Mutations in a nanobody directed at RNA-binding protein 25

The target is RNA-binding protein 25, with the sequence: MGHHHHHHMKRKHIKSLIEKIPTAKPELFAYPLDWSIVDSILMERRIRPWINKKIIEYIGEEEATLVDFVCSKVMAHSSPQSILDDVAMVLDEEAEVFIVKMWRLLIYETEAKKIGLVK

The starting nanobody, numbered sequentially along its chain, is: QVQLQESGGGLVQAGDSLRLSCAASGRTSRINVMGWFRQAPGKEREFVAASGSDTLYADSVKGRFTISRNNAKNTVYLQMNSLKPEDTAVYYCVALVYFYRALWLDKNMYDYWGQGTQVTVSS

All structures and outcomes described here are computed, and none has been measured.

The first variant carries V97N in CDR3, where the nanobody's Val97 rests against target Glu57. Relative to the starting design, the initial baseline, it is expected to enhance affinity. Asn97 hydrogen bonds to Glu57 and, through its backbone, to target Lys54, so a polar group may suit this charged helical surface, although neighbouring contacts also rearrange. The variant becomes the baseline.

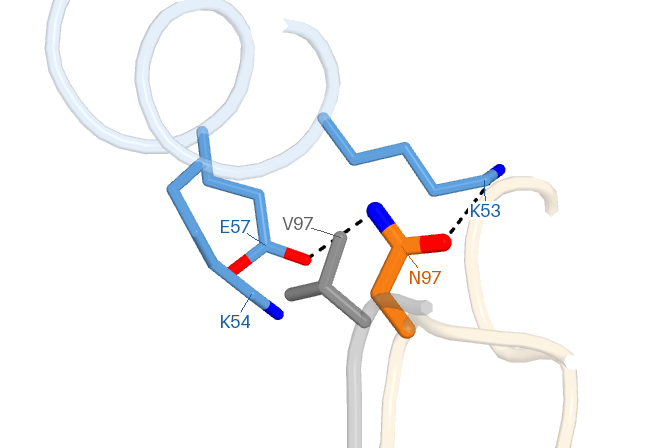
V97N beside target Lys53, Lys54 and Glu57, with the old side chain in gray, the new one in orange and target residues in blue. Throughout, dashed lines are the polar contacts of just the one model drawn; the description keeps to bonds found in a majority of the models.

Y100D replaces a CDR3 tyrosine that lies against target Arg46 and hydrogen bonds to it. Enhanced affinity is again expected. Asp100 forms a salt bridge with Arg46, and this charge pairing probably outweighs both the lost aromatic surface and the nearness of the target's acidic Glu109. The mutation is carried forward.

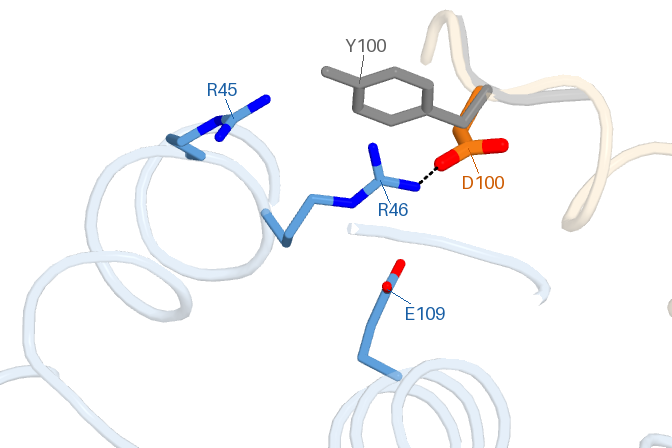
Y100D with target Arg45, Arg46 and Glu109.

The next variant combines N32D in CDR1 with D111T in CDR3. In the baseline, Asn32 hydrogen bonds to target Lys53, and Asp111 forms a salt bridge with target Lys54. The pair is expected to reduce affinity sharply and is dropped. Asp32 gains a salt bridge to Lys53, whereas Thr111 offers Lys54 only a hydrogen bond, and Asn97 loses its bond to Glu57. Removing the charge at position 111 may be costly, but this variant cannot separate the mutations.

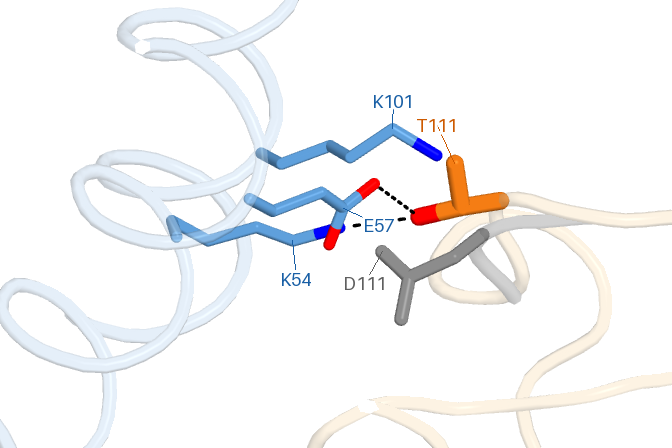
D111T with target Lys54, Glu57 and Lys101.

S53G alters a CDR2 serine with no stable target contact, while N97V restores valine in place of the asparagine bonded to target Lys54 and Glu57. Together they are expected to enhance affinity, and both enter the baseline. Gly53 makes no lasting contact either. Val97 leans on Glu57 and keeps the backbone bond to Lys54, while nanobody Arg30 gains a salt bridge to Glu57 and Tyr98 a hydrogen bond to the backbone of target Trp50. Asparagine is evidently dispensable in this setting. Glycine might let the loops settle differently, but neither mutation can be credited alone.

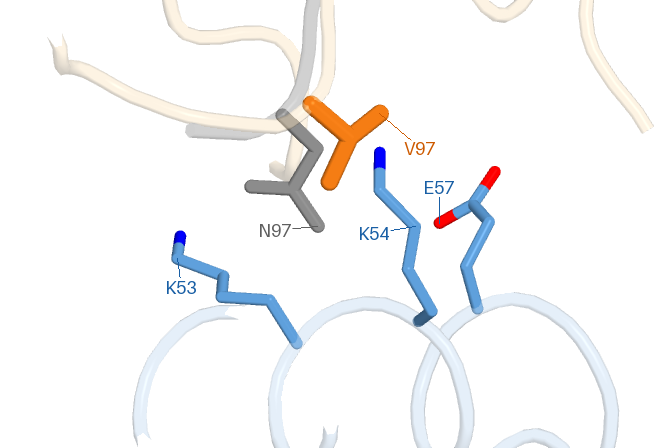
N97V with target Lys53, Lys54 and Glu57.

L105D and N108W change the CDR3 residues that lie against target Ile14 and Arg104, respectively. A large reduction in affinity is expected, so the baseline stands. The nanobody shifts on the target, leaving Asp105 without a regular partner and Trp108 only grazing target Thr23 and Lys101. Nanobody Gln1 and Arg30 also lose their polar links around Glu57 and Gly60. A charge facing nonpolar Ile14, a bulky ring beside Arg104, or both could cause the displacement.

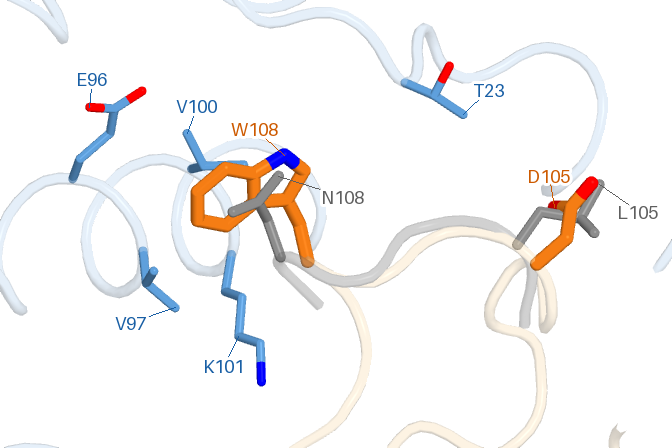
N108W and L105D, with the old binder superimposed on the new pose and target Thr23, Glu96, Val97, Val100 and Lys101 drawn.

Y110R exchanges a CDR3 tyrosine whose backbone hydrogen bonds to target Lys101. This mutation is expected to reduce affinity greatly and is not kept. The complex can no longer be modelled with confidence, so no new contacts can be assigned. Arginine could in principle make the same backbone bond, which suggests that the tyrosine ring supports the loop's shape or that a positive charge is unwelcome near this basic surface.

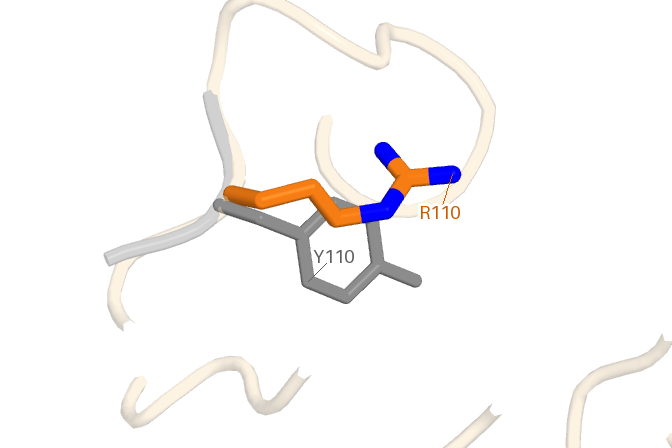
Y110R, with no target residue near enough to be drawn.

A102I and L103W enlarge adjacent CDR3 side chains. Ala102 sits against target Tyr108, and Leu103 only brushes target Trp50 and Leu105. The expected result is much lower affinity, and the baseline is retained. Ile102 reaches target Ile14 as well as Tyr108, and Trp103 settles against target Leu105 and Tyr108. However, the nanobody loses its Asn32 bond to Lys53, its Tyr98 bond to Trp50 and the contact of its own Leu105 with Ile14. The added bulk seems to gain local packing at the expense of the wider fit.

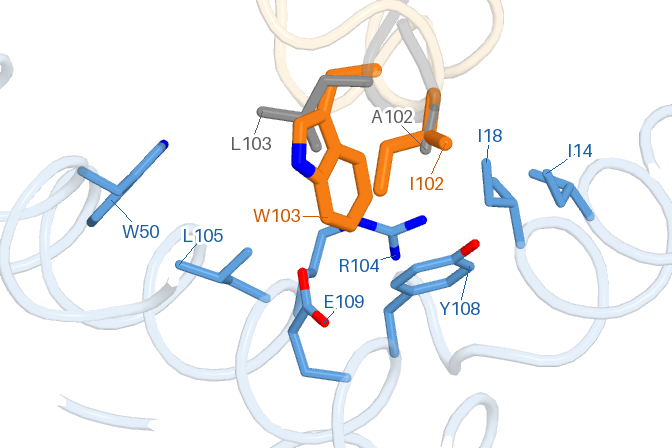
A102I and L103W among target Ile14, Ile18, Trp50, Arg104, Leu105, Tyr108 and Glu109.

R30E reverses a charge in CDR1. Arg30 lies along target Ile56 and Gly60, forms a salt bridge with Glu57 and hydrogen bonds to the Gly60 backbone. The variant is expected to reduce affinity and is set aside. Glu30 pairs with target Lys53 instead, and the bonds from Val97 to Lys54 and from Tyr98 to Trp50 disappear. The new salt bridge apparently cannot replace an arginine that supplies packing, charge and hydrogen bonding at once.

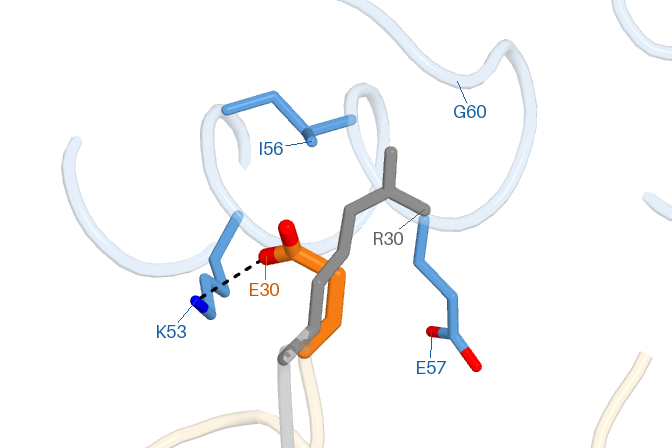
R30E with target Lys53, Ile56, Glu57 and Gly60.

In D106S, serine replaces a CDR3 aspartate that touches target Ile18 and forms a salt bridge with target Arg104. Affinity is expected to fall steeply, leaving the baseline unchanged. No reliable binding arrangement emerges for the variant. Serine is shorter and uncharged, and since this is the only mutation, the pairing with Arg104 is plausibly an anchor for the loop.

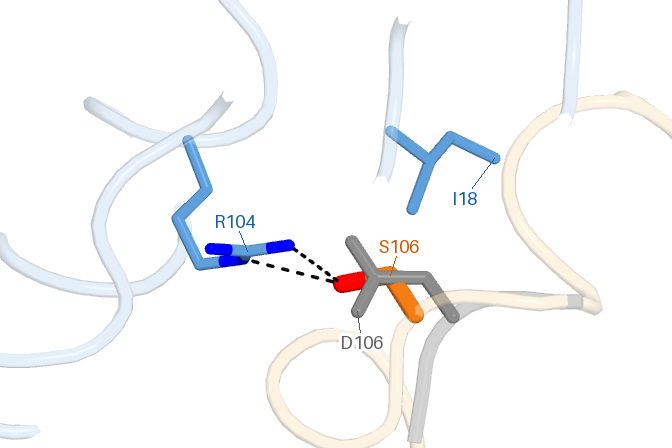
D106S with target Ile18 and Arg104.

L56A and Y57R lie in CDR2, where Leu56 rests against target Arg11 and Tyr57 meets it only lightly. This combination is expected to reduce affinity and is not adopted. Ala56 loses the contact, Arg57 remains at the fringe of Arg11, and the nanobody's Asn32 bond to Lys53 is lost. Less nonpolar cover for the arginine's long side chain, or a second positive charge nearby, could account for the result.

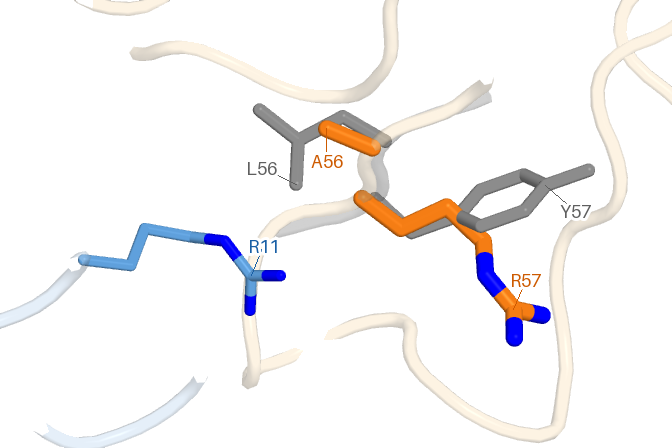
Y57R and L56A with target Arg11.

N32D now appears alone, replacing the asparagine that hydrogen bonds to target Lys53. Affinity is expected to stay about the same, and the baseline keeps Asn32. Asp32 forms a salt bridge with Lys53, but the nanobody's links from Arg30 to Glu57 and from Tyr98 to Trp50 are lost, perhaps cancelling the gain. This points to D111T as the likelier cause of the earlier predicted loss, though that pair was tested on a different baseline.

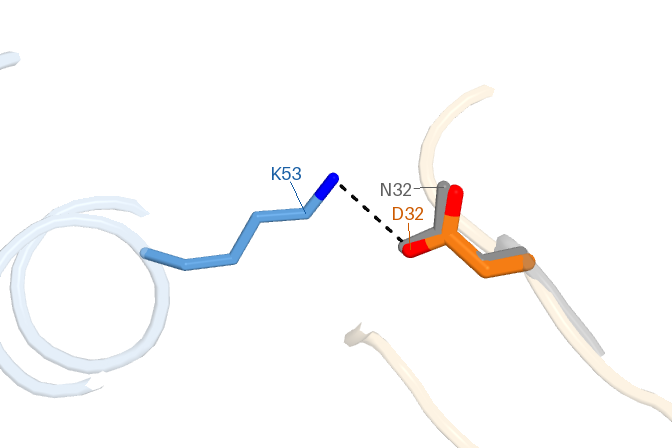
N32D with target Lys53.

D100S and L105Q both fall in CDR3, where Asp100 pairs with target Arg46 near Glu109 and Leu105 contacts target Ile14. The variant is expected to reduce affinity markedly and is discarded. Ser100 merely skims Glu109, and Gln105 makes only glancing contact with target Arg11, Ile14, Lys15 and Ile18. Nanobody Phe99 and Leu103 gain nonpolar contacts, but polar links to target Lys53, Lys54 and Glu57 are lost. Either the missing salt bridge or the missing leucine could be responsible.

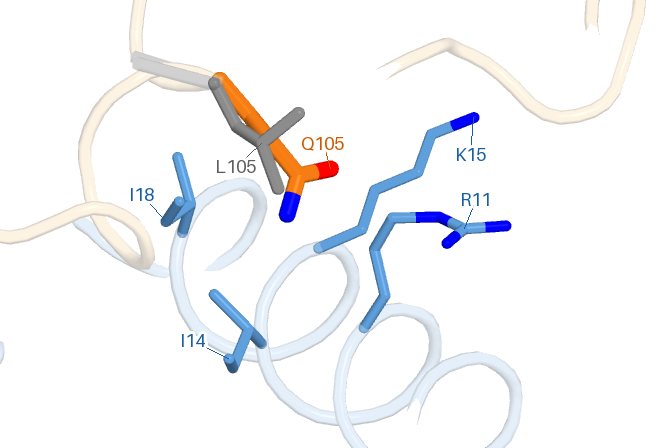
L105Q with target Arg11, Ile14, Lys15 and Ile18.

N108L and Y110K replace the CDR3 asparagine that lies against target Arg104 and the tyrosine whose backbone bonds to target Lys101. Substantially reduced affinity is expected, and neither is carried forward. The placement of the nanobody becomes too uncertain to describe contacts. The result resembles that of Y110R, so a basic residue in place of Tyr110 may be enough to explain it, leaving the effect of Leu108 unknown.

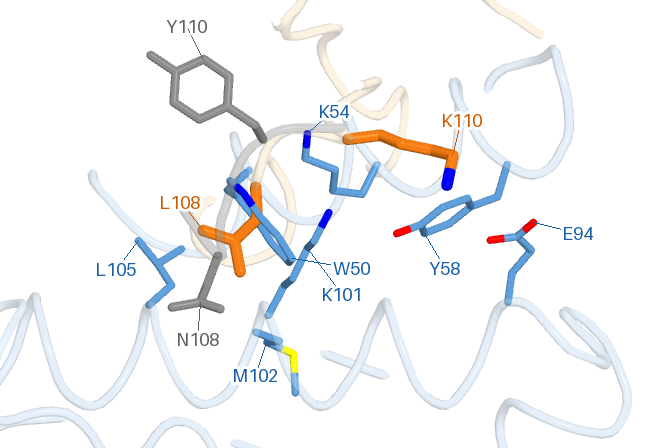
N108L and Y110K, with the variant superimposed on the earlier design's pose and target residues including Trp50, Lys54, Tyr58 and Lys101 drawn.

Y98K and Y112T each remove a CDR3 ring. Tyr98 lies across target Pro49, Trp50 and Lys53 and hydrogen bonds to the Trp50 backbone, while Tyr112 both rests against and hydrogen bonds to target Glu57. The pair is expected to reduce affinity severely, so both tyrosines stay. The prediction yields no dependable complex. Lysine would put a positive charge between target Arg46 and Lys53, and threonine is probably too short to reach Glu57, but their effects cannot be told apart.

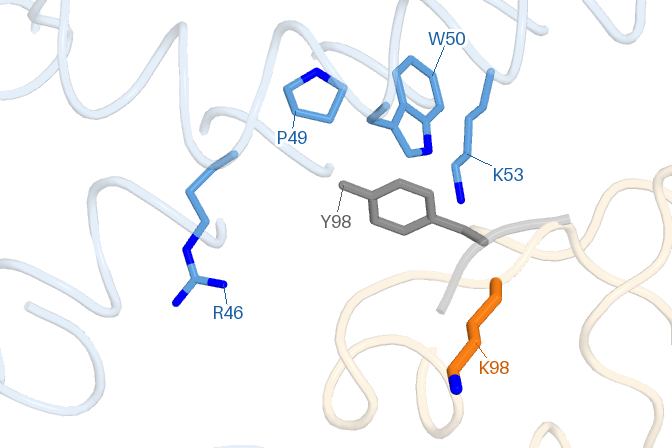
Y98K with target Arg46, Pro49, Trp50 and Lys53.

L96Y enlarges a CDR3 leucine that lightly touches target Lys54, and Y112F removes the hydroxyl from the tyrosine bonded to target Glu57. Here the expectation is a large drop in affinity, and the baseline holds. Tyr96 makes only slight contact with target Trp50, and Phe112 with Glu57. Nanobody Gln1 and Arg30 also let go of Glu57, and Asn32 of Lys53. The hydroxyl may help organize this polar cluster, although the larger residue at position 96 could also disturb it.

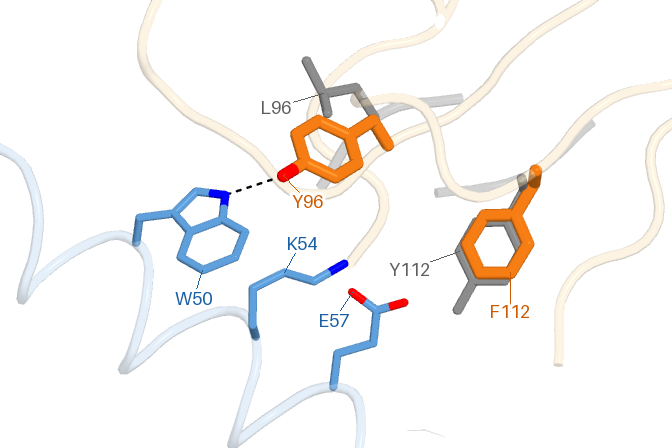
Y112F and L96Y with target Trp50, Lys54 and Glu57.

D100Q puts a neutral amide in place of the aspartate that pairs with target Arg46 close to Glu109. On its own it is expected to reduce affinity strongly, and Asp100 is retained. Gln100 hydrogen bonds to Glu109, but the salt bridge is gone, as are the nanobody's bonds from Asn32 to Lys53 and from Tyr98 to Trp50. Taken with the tyrosine and serine variants, this suggests that pairing with Arg46 matters more than relieving repulsion from Glu109.

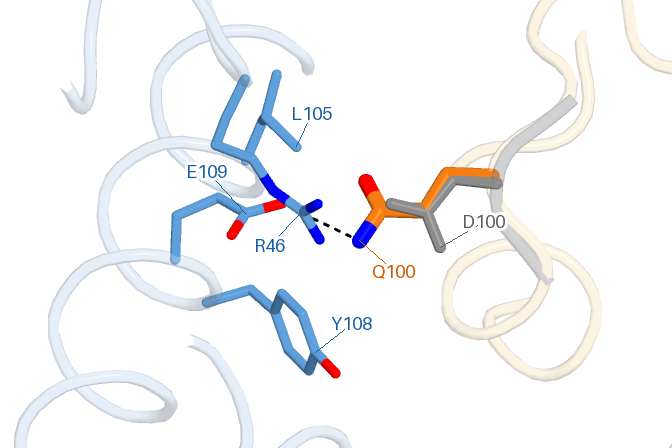
D100Q with target Arg46, Leu105, Tyr108 and Glu109.

The best design overall differs from the start by S53G and Y100D, position 97 having returned to valine. Its interface is modelled with confidence, and it is expected to have much higher affinity than the starting nanobody.

Its sequence is: QVQLQESGGGLVQAGDSLRLSCAASGRTSRINVMGWFRQAPGKEREFVAASGGDTLYADSVKGRFTISRNNAKNTVYLQMNSLKPEDTAVYYCVALVYFDRALWLDKNMYDYWGQGTQVTVSS

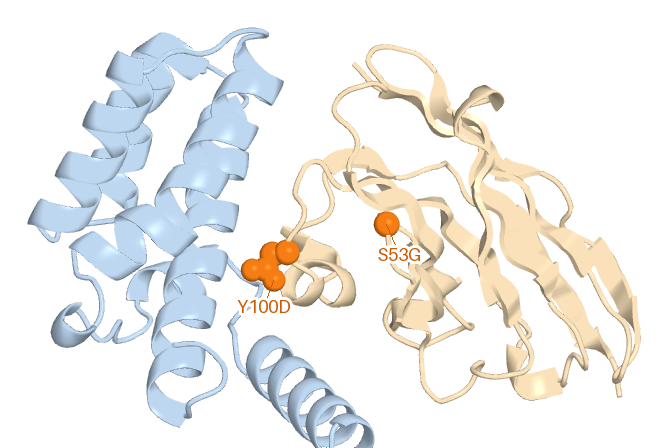
The whole final complex, with the target in pale blue, the binder in pale orange and side chains that differ from the start as orange spheres.

The predictions favor a nanobody whose CDR3 meets the target's basic helical surface with well-placed acidic side chains. Asp100 facing Arg46 and Asp106 facing Arg104 have the clearest support, with less direct evidence for Asp111 facing Lys54 and Lys101. Target Glu57 appears best served by the long, positive Arg30 and the hydroxyl-bearing Tyr112. Tyr110 is also favored, possibly for the shape of the loop.

Nonpolar contacts complete the modelled interface, with Tyr98 over target Pro49 and Trp50, Leu105 against Ile14, Leu56 against Arg11 and Met109 against Trp50, Lys101 and Arg104. Evidence for the first three comes from paired mutations, and Met109 is untested. Position 32 accepts asparagine or aspartate, and position 97 accommodates valine or asparagine, depending on context. The predictions argue against neutralizing the key CDR3 aspartates, making position 110 basic or reversing the charge at position 30. More tentatively, they disfavor a polar residue at position 105 and added bulk at positions 96, 102, 103 and 108.